# Residue Replacements in a Helical Minibinder Against a Bacteroidales HEAT Repeat Protein

The target is a HEAT repeat domain-containing protein from Bacteroidales.

Target sequence: MRKILQDKINMNDINKICIMTQGKENDHRKEELYQLTFDENDRVSFNALWALTHFDEANNPWLFQKHNELIDRVLAEKNETKRRLMLHLLLRQPFEEESLRSDFIDFCIAKITACSQPYAIRCYCMKLAYEQMKYYPELLKELRMALDMLEQEVLSPGLLSAKKQIMKKIKRSLGKFGK

Starting binder sequence: QRRRIDIKELVVRISAYFLAAREVQEYARRRRRRGDGGISKATADAIEESFYEEILAQRLSELR

Co-folded model of the target and the binder:
């Protein structure tokens, strides 16, 4: 597996890796692929993360076992491409109220306004902020104010779409807490 | 413990982030109106961090 991931690969190669590693009978191969996301060689670790993002939804319970480790890695990661892929994995996971982490909430909020950050990271962090804050009307009100501030900059199509989606979710959630 | 979120403190931290971002946007707007050009994204983030730390320290002391 590692030898395949050392090379430049395409989507056909990713699909083959996913077929080989997904499913209940391939638990050892899934774990091997996940461990390769830690590899020193950035091409190996990137390709391993890229393959994980294409796992089907049946693997989400297995991926959720990595939840807190993925959060720790996102906070420490300096390679923005790998950070983006890990945020993508976290977006597939539930954020339960009793296990929320204030350090990850802070990280997500800081990225929404960070102009130097890639648009994809800002979009993912906006969505992840909502998924963590949705339990608290006070936090949702702050998030709404923050998203309103983004109107002072020219938003990329992706950021604008994410903002509109999250604003609708906030409105529904606040309506449920108290008319 | 990590399971309990201090909502009041978190509201203060979130507010400080966005107030700092507003300060940077206003600073950049004033520069453009003067004809001084823009600031780099890295510079904007550094200035935002400075405003954030100042605002956060003040607001947390008021919370106590």

The structures here are computed models, and whether a change raises, lowers or preserves binding was also judged by computation, not by experiment.

## 1. I7S/L10I

What happens when two greasy positions on the binder's first helix change together, I7 to serine and L10 to isoleucine?

Prediction: I7S/L10I is predicted to diminish binding, so the working design stays as it is. Binder I7 packs against target Y136, E138 and L139. S7 keeps E138 and L139, adds a hydrogen bond to E138, and loses Y136. I10 holds the same target partners as L10, namely I105 and L139, and neighboring V11 gains contact with L139. A likely reason is that small, polar serine fills this greasy patch less well than isoleucine, but the pair was not separated.

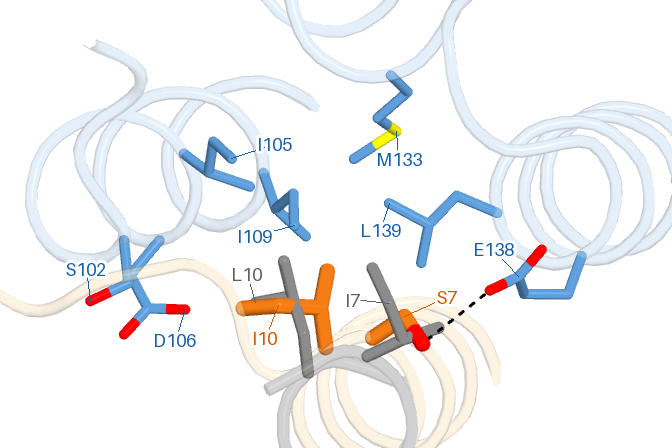
Close-up of I7S and L10I with target residues S102, I105, D106, I109, M133, E138 and L139; the old side chains are gray, the new ones orange and the target's residues blue. Here and below, any dashes link polar atoms that lie close in one sampled model; the text goes by what most predictions agree on, which may be fewer bonds.

## 2. R13Y/Y17H/R22Q

Can three first-helix positions, R13, Y17 and R22, take tyrosine, histidine and glutamine at once?

Prediction: Predicted binding is essentially unchanged with R13Y/Y17H/R22Q, and the candidate is not carried forward. R13 forms a salt bridge with target D106, while Y13 only grazes that residue. H17 still packs on target I109 and A110 and now hydrogen-bonds to D106. Q22 settles against target M149, which R22 hardly met. The new polar contact at D106 may offset the lost charge pairing, though the three replacements cannot be credited separately.

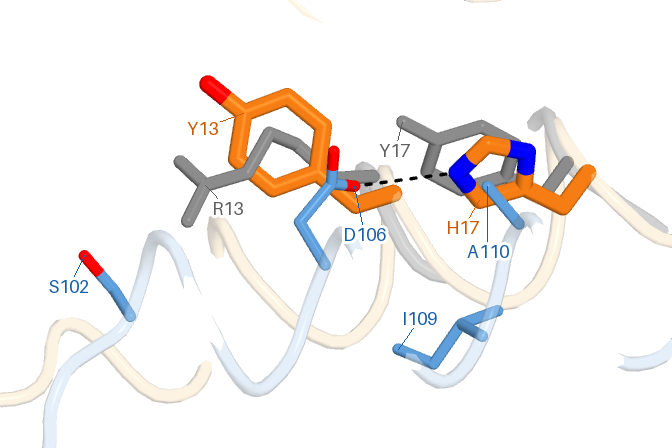
Close-up of R13Y and Y17H with target residues S102, D106, I109 and A110.

## 3. Q25L

Does the far part of the first helix gain from a greasy side chain, with Q25 becoming leucine?

Prediction: Q25L is disfavored by the calculation, and Q25 remains. In the working design, Q25 makes only marginal contact with target M149, Q152 and E153. The model does not place the leucine variant reliably enough for its new contacts to be read, so they cannot explain the loss. Leucine does give up the polar group that glutamine offers near Q152 and E153, which may matter.

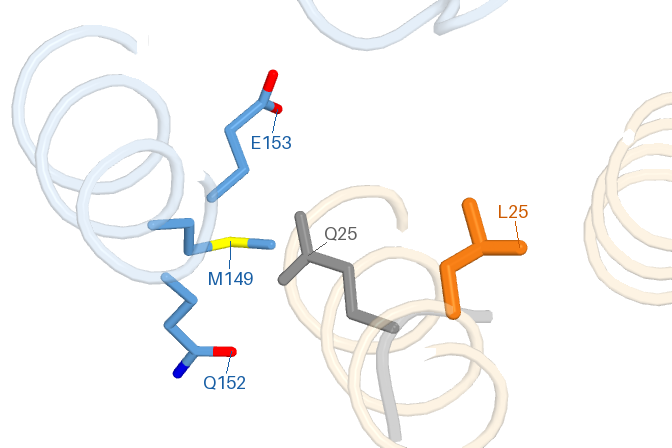
Close-up of Q25L, with the variant laid onto the earlier design's pose, near target residues M149, Q152 and E153.

## 4. R2E

What if the charge at R2, in the loop before the first helix, is reversed to glutamate?

Prediction: R2E is expected to be harmless but no improvement, so R2 stays. R2 has no lasting contact with the target, and E2 only brushes target R101. Opposite charges attract, yet a touch this slight probably adds little.

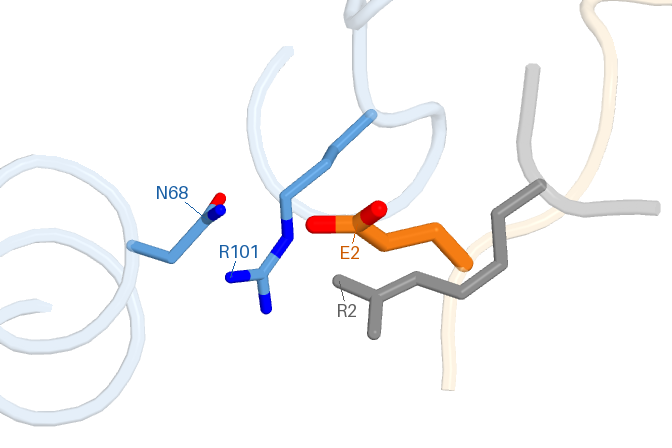
Close-up of R2E with target residues N68 and R101.

## 5. Q1L/A44V

Do two small gains in greasiness help, with Q1 at the start of the chain becoming leucine and A44 on the second helix becoming valine?

Prediction: Q1L/A44V is favored by the calculation, and both replacements are carried into the working design. The contacts do not show why. L1, like Q1, has no lasting target partner, and V44 merely grazes target C115. Nearby, K41 loses its packing on C115, and D45 loses hydrogen bonds to the target backbone at C115 and S116. Neither replacement can be given the credit alone.

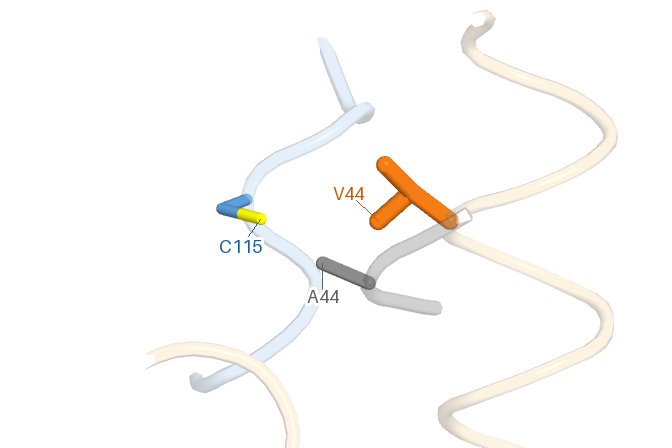
Close-up of A44V with target residue C115.

## 6. R29Y/V44L

Is there more to gain from an aromatic residue at R29, near the end of the first helix, together with a larger leucine at V44?

Prediction: For R29Y/V44L, predicted binding is about level with the working design, which is kept. Neither R29 nor Y29 has a steady target contact. V44's faint touch on target C115 disappears with leucine. So little contact changes that a flat result is unsurprising.

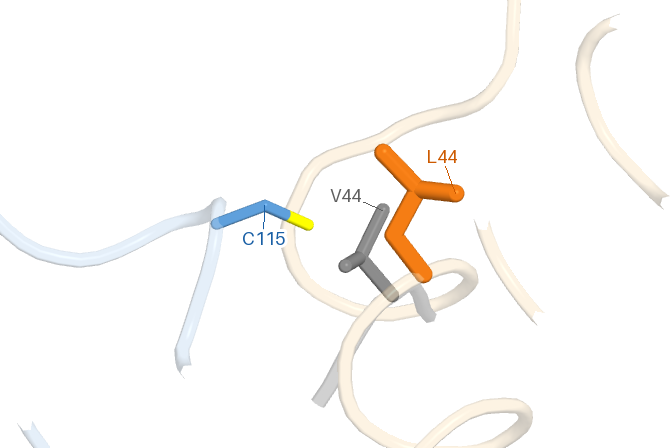
Close-up of V44L with target residue C115.

## 7. R2Y/R3N/I14L

How does the binder respond when two loop arginines, R2 and R3, become tyrosine and asparagine while I14 on the first helix becomes leucine?

Prediction: R2Y/R3N/I14L is expected to be a weaker binder, and none of it is kept. R2 had been lying against target R101, a pairing of like charges, and R3 had been grazing L100; their replacements hold no steady contact. L14 keeps target I109 and E142 and gains L143, but loses M133. F18 also loses target L150. The reduced greasy contact with M133 and L150 may contribute, though the three replacements were never tested apart.

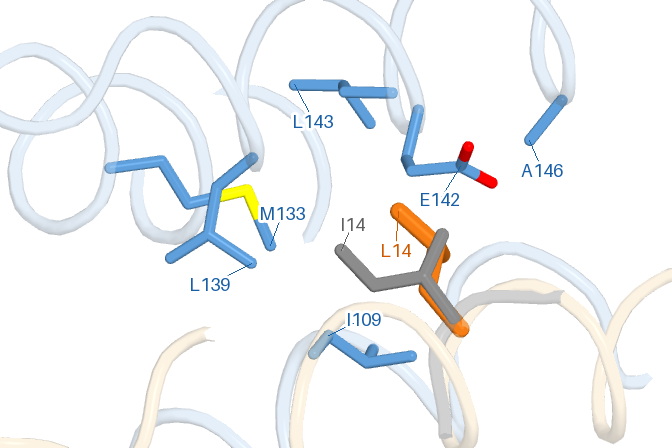
Close-up of I14L with target residues I109, M133, L139, E142, L143 and A146.

## 8. Y17P

Can Y17, midway along the first helix, be replaced by proline?

Prediction: Y17P is predicted to be strongly harmful, and Y17 stays. Y17 hydrogen-bonds to target D106 and packs on D106, I109 and A110; P17 has no steady target contact. The whole pose shifts. R13 loses its salt bridge with D106, I14 loses M133, and F18 trades I112 for I109. Proline has neither the aromatic ring nor the hydroxyl of tyrosine, which probably explains much of the loss at this position.

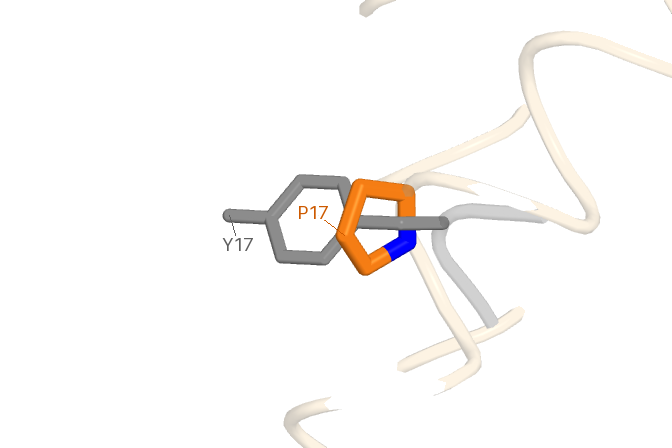
Close-up of Y17P, with the old binder laid onto the new pose and no target residue close enough to be drawn.

## 9. R22G/Y52D

What follows from removing the side chain at R22 on the first helix and placing an acid at Y52 on the second?

Prediction: R22G/Y52D is predicted to diminish binding severely, so both original residues remain. Before the change, R22 only skims target M149 and Y52 only skims D106. The variant cannot be placed with confidence, so its contacts are no guide, and the slight old ones do not account for so large a drop. One possible factor is the added negative charge at position 52, since target D106 is also negative, but the pair leaves this unproven.

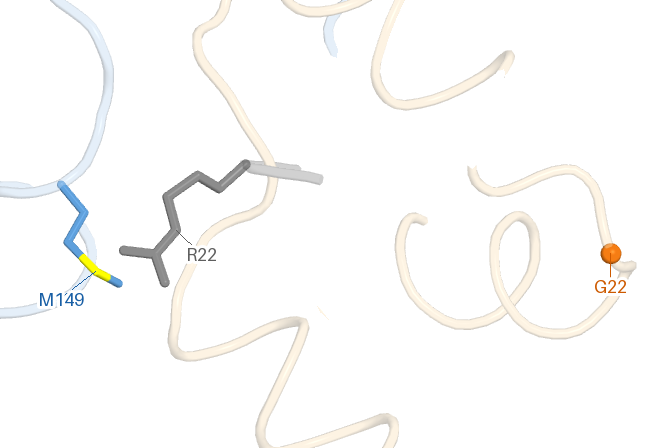
Close-up of R22G, with the variant laid onto the earlier design's pose, near target residue M149.

## 10. F18S

Does the first helix need the large aromatic ring of F18, or will small, polar serine do?

Prediction: F18S leaves predicted binding roughly where it was, and F18 is retained. F18 packs on target I112, T113, A146, L147 and L150. S18 keeps only A146 and adds M149. Elsewhere, I5 gains target Y136 and R22 gains M149. Those new contacts may make up for the lost greasy surface.

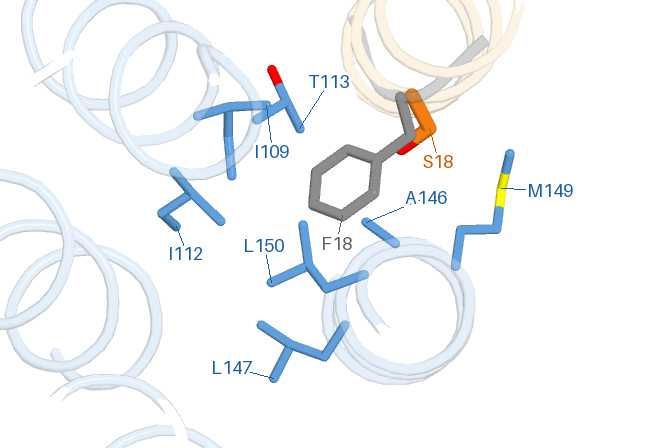
Close-up of F18S with target residues I109, I112, T113, A146, L147, M149 and L150.

## 11. Q25L/V44I/D45E

Can Q25 on the first helix become leucine while V44 and D45 on the second become isoleucine and glutamate?

Prediction: Q25L/V44I/D45E is expected to be a much weaker binder, and the working design is unchanged. The model adopts a different pose in which none of the three new residues holds a steady target contact. Lost are D45's hydrogen bond to target S116 and the faint touches of Q25 on E151 and V44 on C115. D45E keeps the charge but lengthens the side chain, which may not suit the same spot; the combination prevents a firmer conclusion.

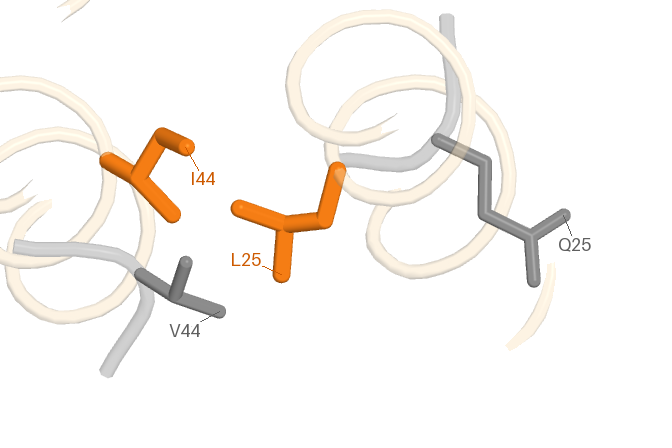
Close-up of Q25L and V44I, with the old binder laid onto the new pose and no target residue close enough to be drawn.

## 12. Y52F

What does the hydroxyl of Y52, on the second helix, contribute if phenylalanine takes its place?

Prediction: Y52F is predicted to boost binding, and F52 joins the working design. The single visible change is the loss of a marginal contact with target D106, which does not explain a gain. Phenylalanine keeps the aromatic ring without the polar hydroxyl, so a greasier residue may simply suit this position better.

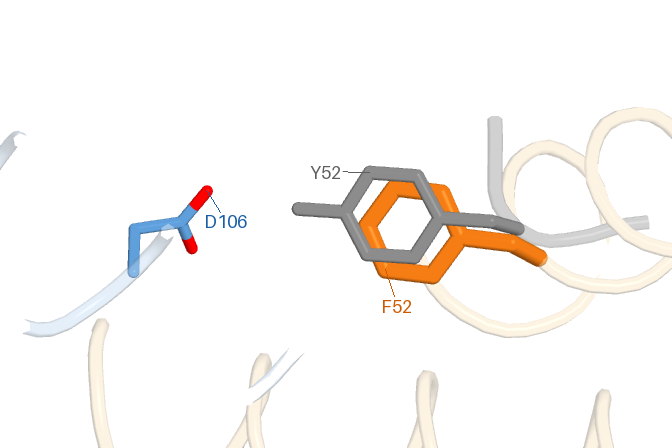
Close-up of Y52F with target residue D106.

## 13. R3K

Is one positive residue as good as another at R3, in the loop before the first helix?

Prediction: R3K is predicted to be harmless, with no clear gain, so R3 stays. R3 has no steady target contact in this model, while K3 lightly touches target L100 and S102. Keeping the positive charge probably makes this a mild change.

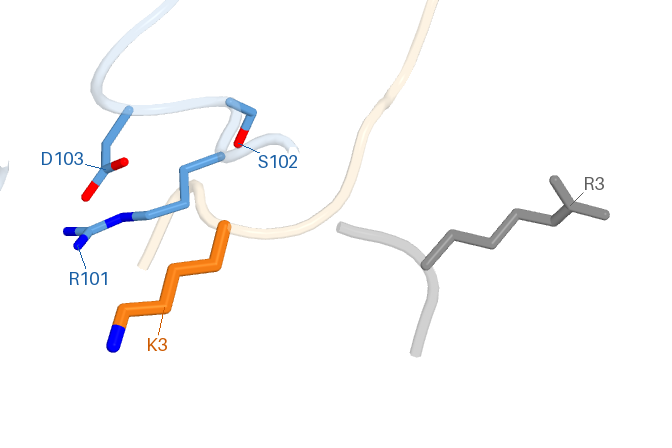
Close-up of R3K, with the old binder laid onto the new pose, near target residues R101, S102 and D103.

## 14. F18L

Can leucine, greasy but not aromatic, stand in for F18?

Prediction: F18L is predicted to be harmful, and F18 is kept. L18 retains target A146 and picks up I109, M145 and M149, but gives up I112, T113, L147 and L150. The pose also shifts: I7 loses target E138 and L139, and Y17 loses its hydrogen bond to D106. These knock-on losses are the likelier cause, because losing the aromatic ring was tolerated in F18S.

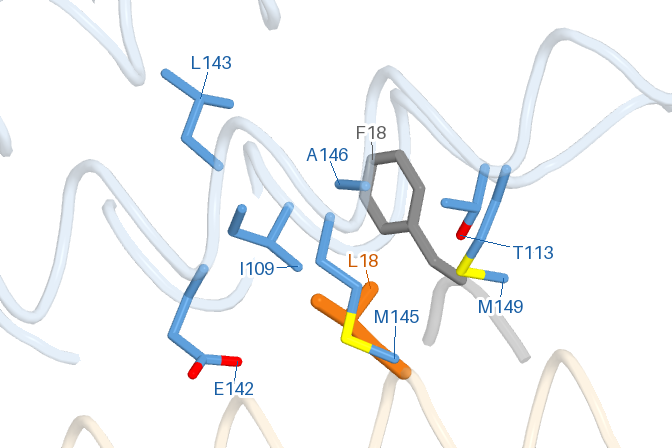
Close-up of F18L with target residues I109, T113, E142, L143, M145, A146 and M149.

## 15. R2S/R22Q/E48Q

What if three charged residues become neutral and polar: R2 in the loop, R22 on the first helix and E48 on the second?

Prediction: With R2S/R22Q/E48Q, predicted binding is improved, and all three replacements enter the working design. S2 lightly touches target S102 and D103. Q22 packs on M149, which R22 only grazed. E48 had faint contact with T113, A114 and C115, whereas the Q48 side chain hydrogen-bonds to the target backbone at T113 and C115. Y17 also gains T113, and Q25 gains C115. The new polar contacts of Q48 plausibly help, but the gain belongs to the set.

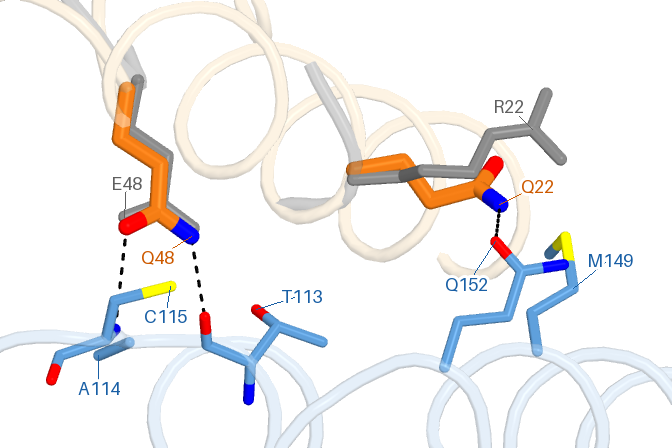
Close-up of R22Q and E48Q with target residues T113, A114, C115, M149 and Q152.

## 16. I7V/F18R

Will the first helix accept a slightly smaller valine at I7 along with a charged arginine at F18?

Prediction: I7V/F18R is predicted to bind about as well as the working design, which is therefore kept. V7 holds all three target partners of I7: Y136, E138 and L139. R18 keeps A146 and gains M145 and M149, but loses I112, T113, L147 and L150. A21 gains M149, Q25 loses C115, and R3 leaves R101, a neighbor of like charge. These mixed gains and losses may roughly cancel.

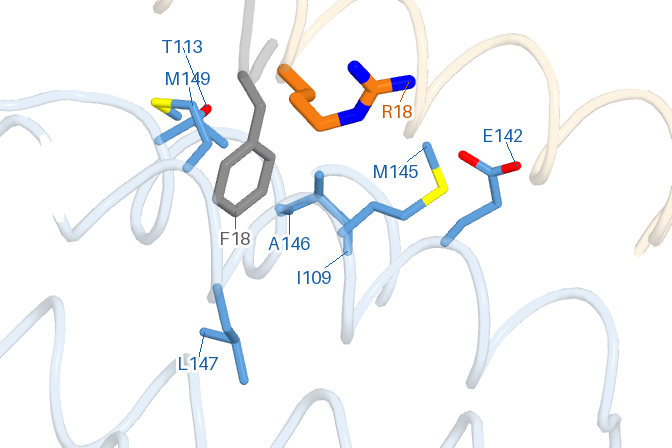
Close-up of F18R with target residues I109, T113, E142, M145, A146, L147 and M149.

## What does this target want from a binder?

The best design overall is the one reached with R2S/R22Q/E48Q, which also carries Q1L, A44V and Y52F. It is predicted to bind far better than the starting design.

Final binder sequence: LSRRIDIKELVVRISAYFLAAQEVQEYARRRRRRGDGGISKATVDAIQESFFEEILAQRLSELR

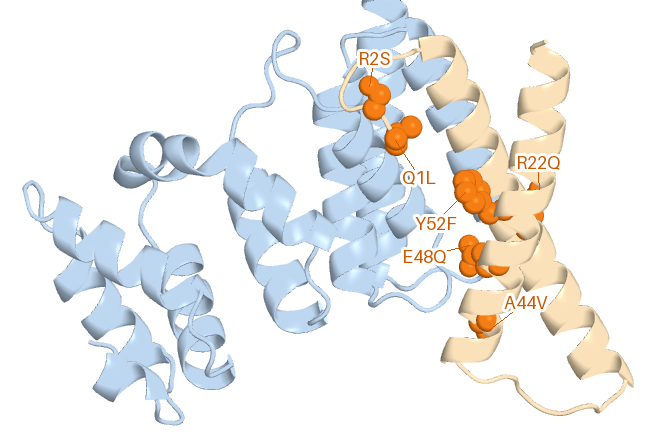
The whole final complex, with the target in pale blue, the binder in pale orange and the side chains that differ from the start as orange spheres.

The predictions favor a greasy face on the first helix. I7, L10 and I14 meet target residues such as I105, I109, M133, Y136 and L139. Valine appears acceptable at position 7, while serine there and leucine at 14 appeared only in weaker combinations.

Near target D106, the favored side chains are positive or able to hydrogen-bond. R13 and Y17 fill these roles, and the tyrosine and histidine pairing was also tolerated. Proline at 17 is the clearest thing to avoid.

Position 18 is more forgiving than its many contacts suggest: serine alone and arginine in a pair held level, yet leucine was worse. At position 25, polar glutamine is preferred, since leucine lost ground both alone and in a combination.

On the second helix, the predictions favor polar side chains facing the target loop at T113 to S116. D45 hydrogen-bonds to S116 and Q48 to the backbone at T113 and C115; D45E appeared only in a much weaker combination. Phenylalanine is favored at 52, whereas aspartate there belonged to a pair that fared very badly.

In the opening loop, a positive residue at 3 suits target D72 and D103, and lysine did as well as arginine. Position 2 tolerates wide variation. The benefits of Q1L, A44V, R2S, R22Q and E48Q remain shared within their groups, so each would need testing alone before it could be called a rule.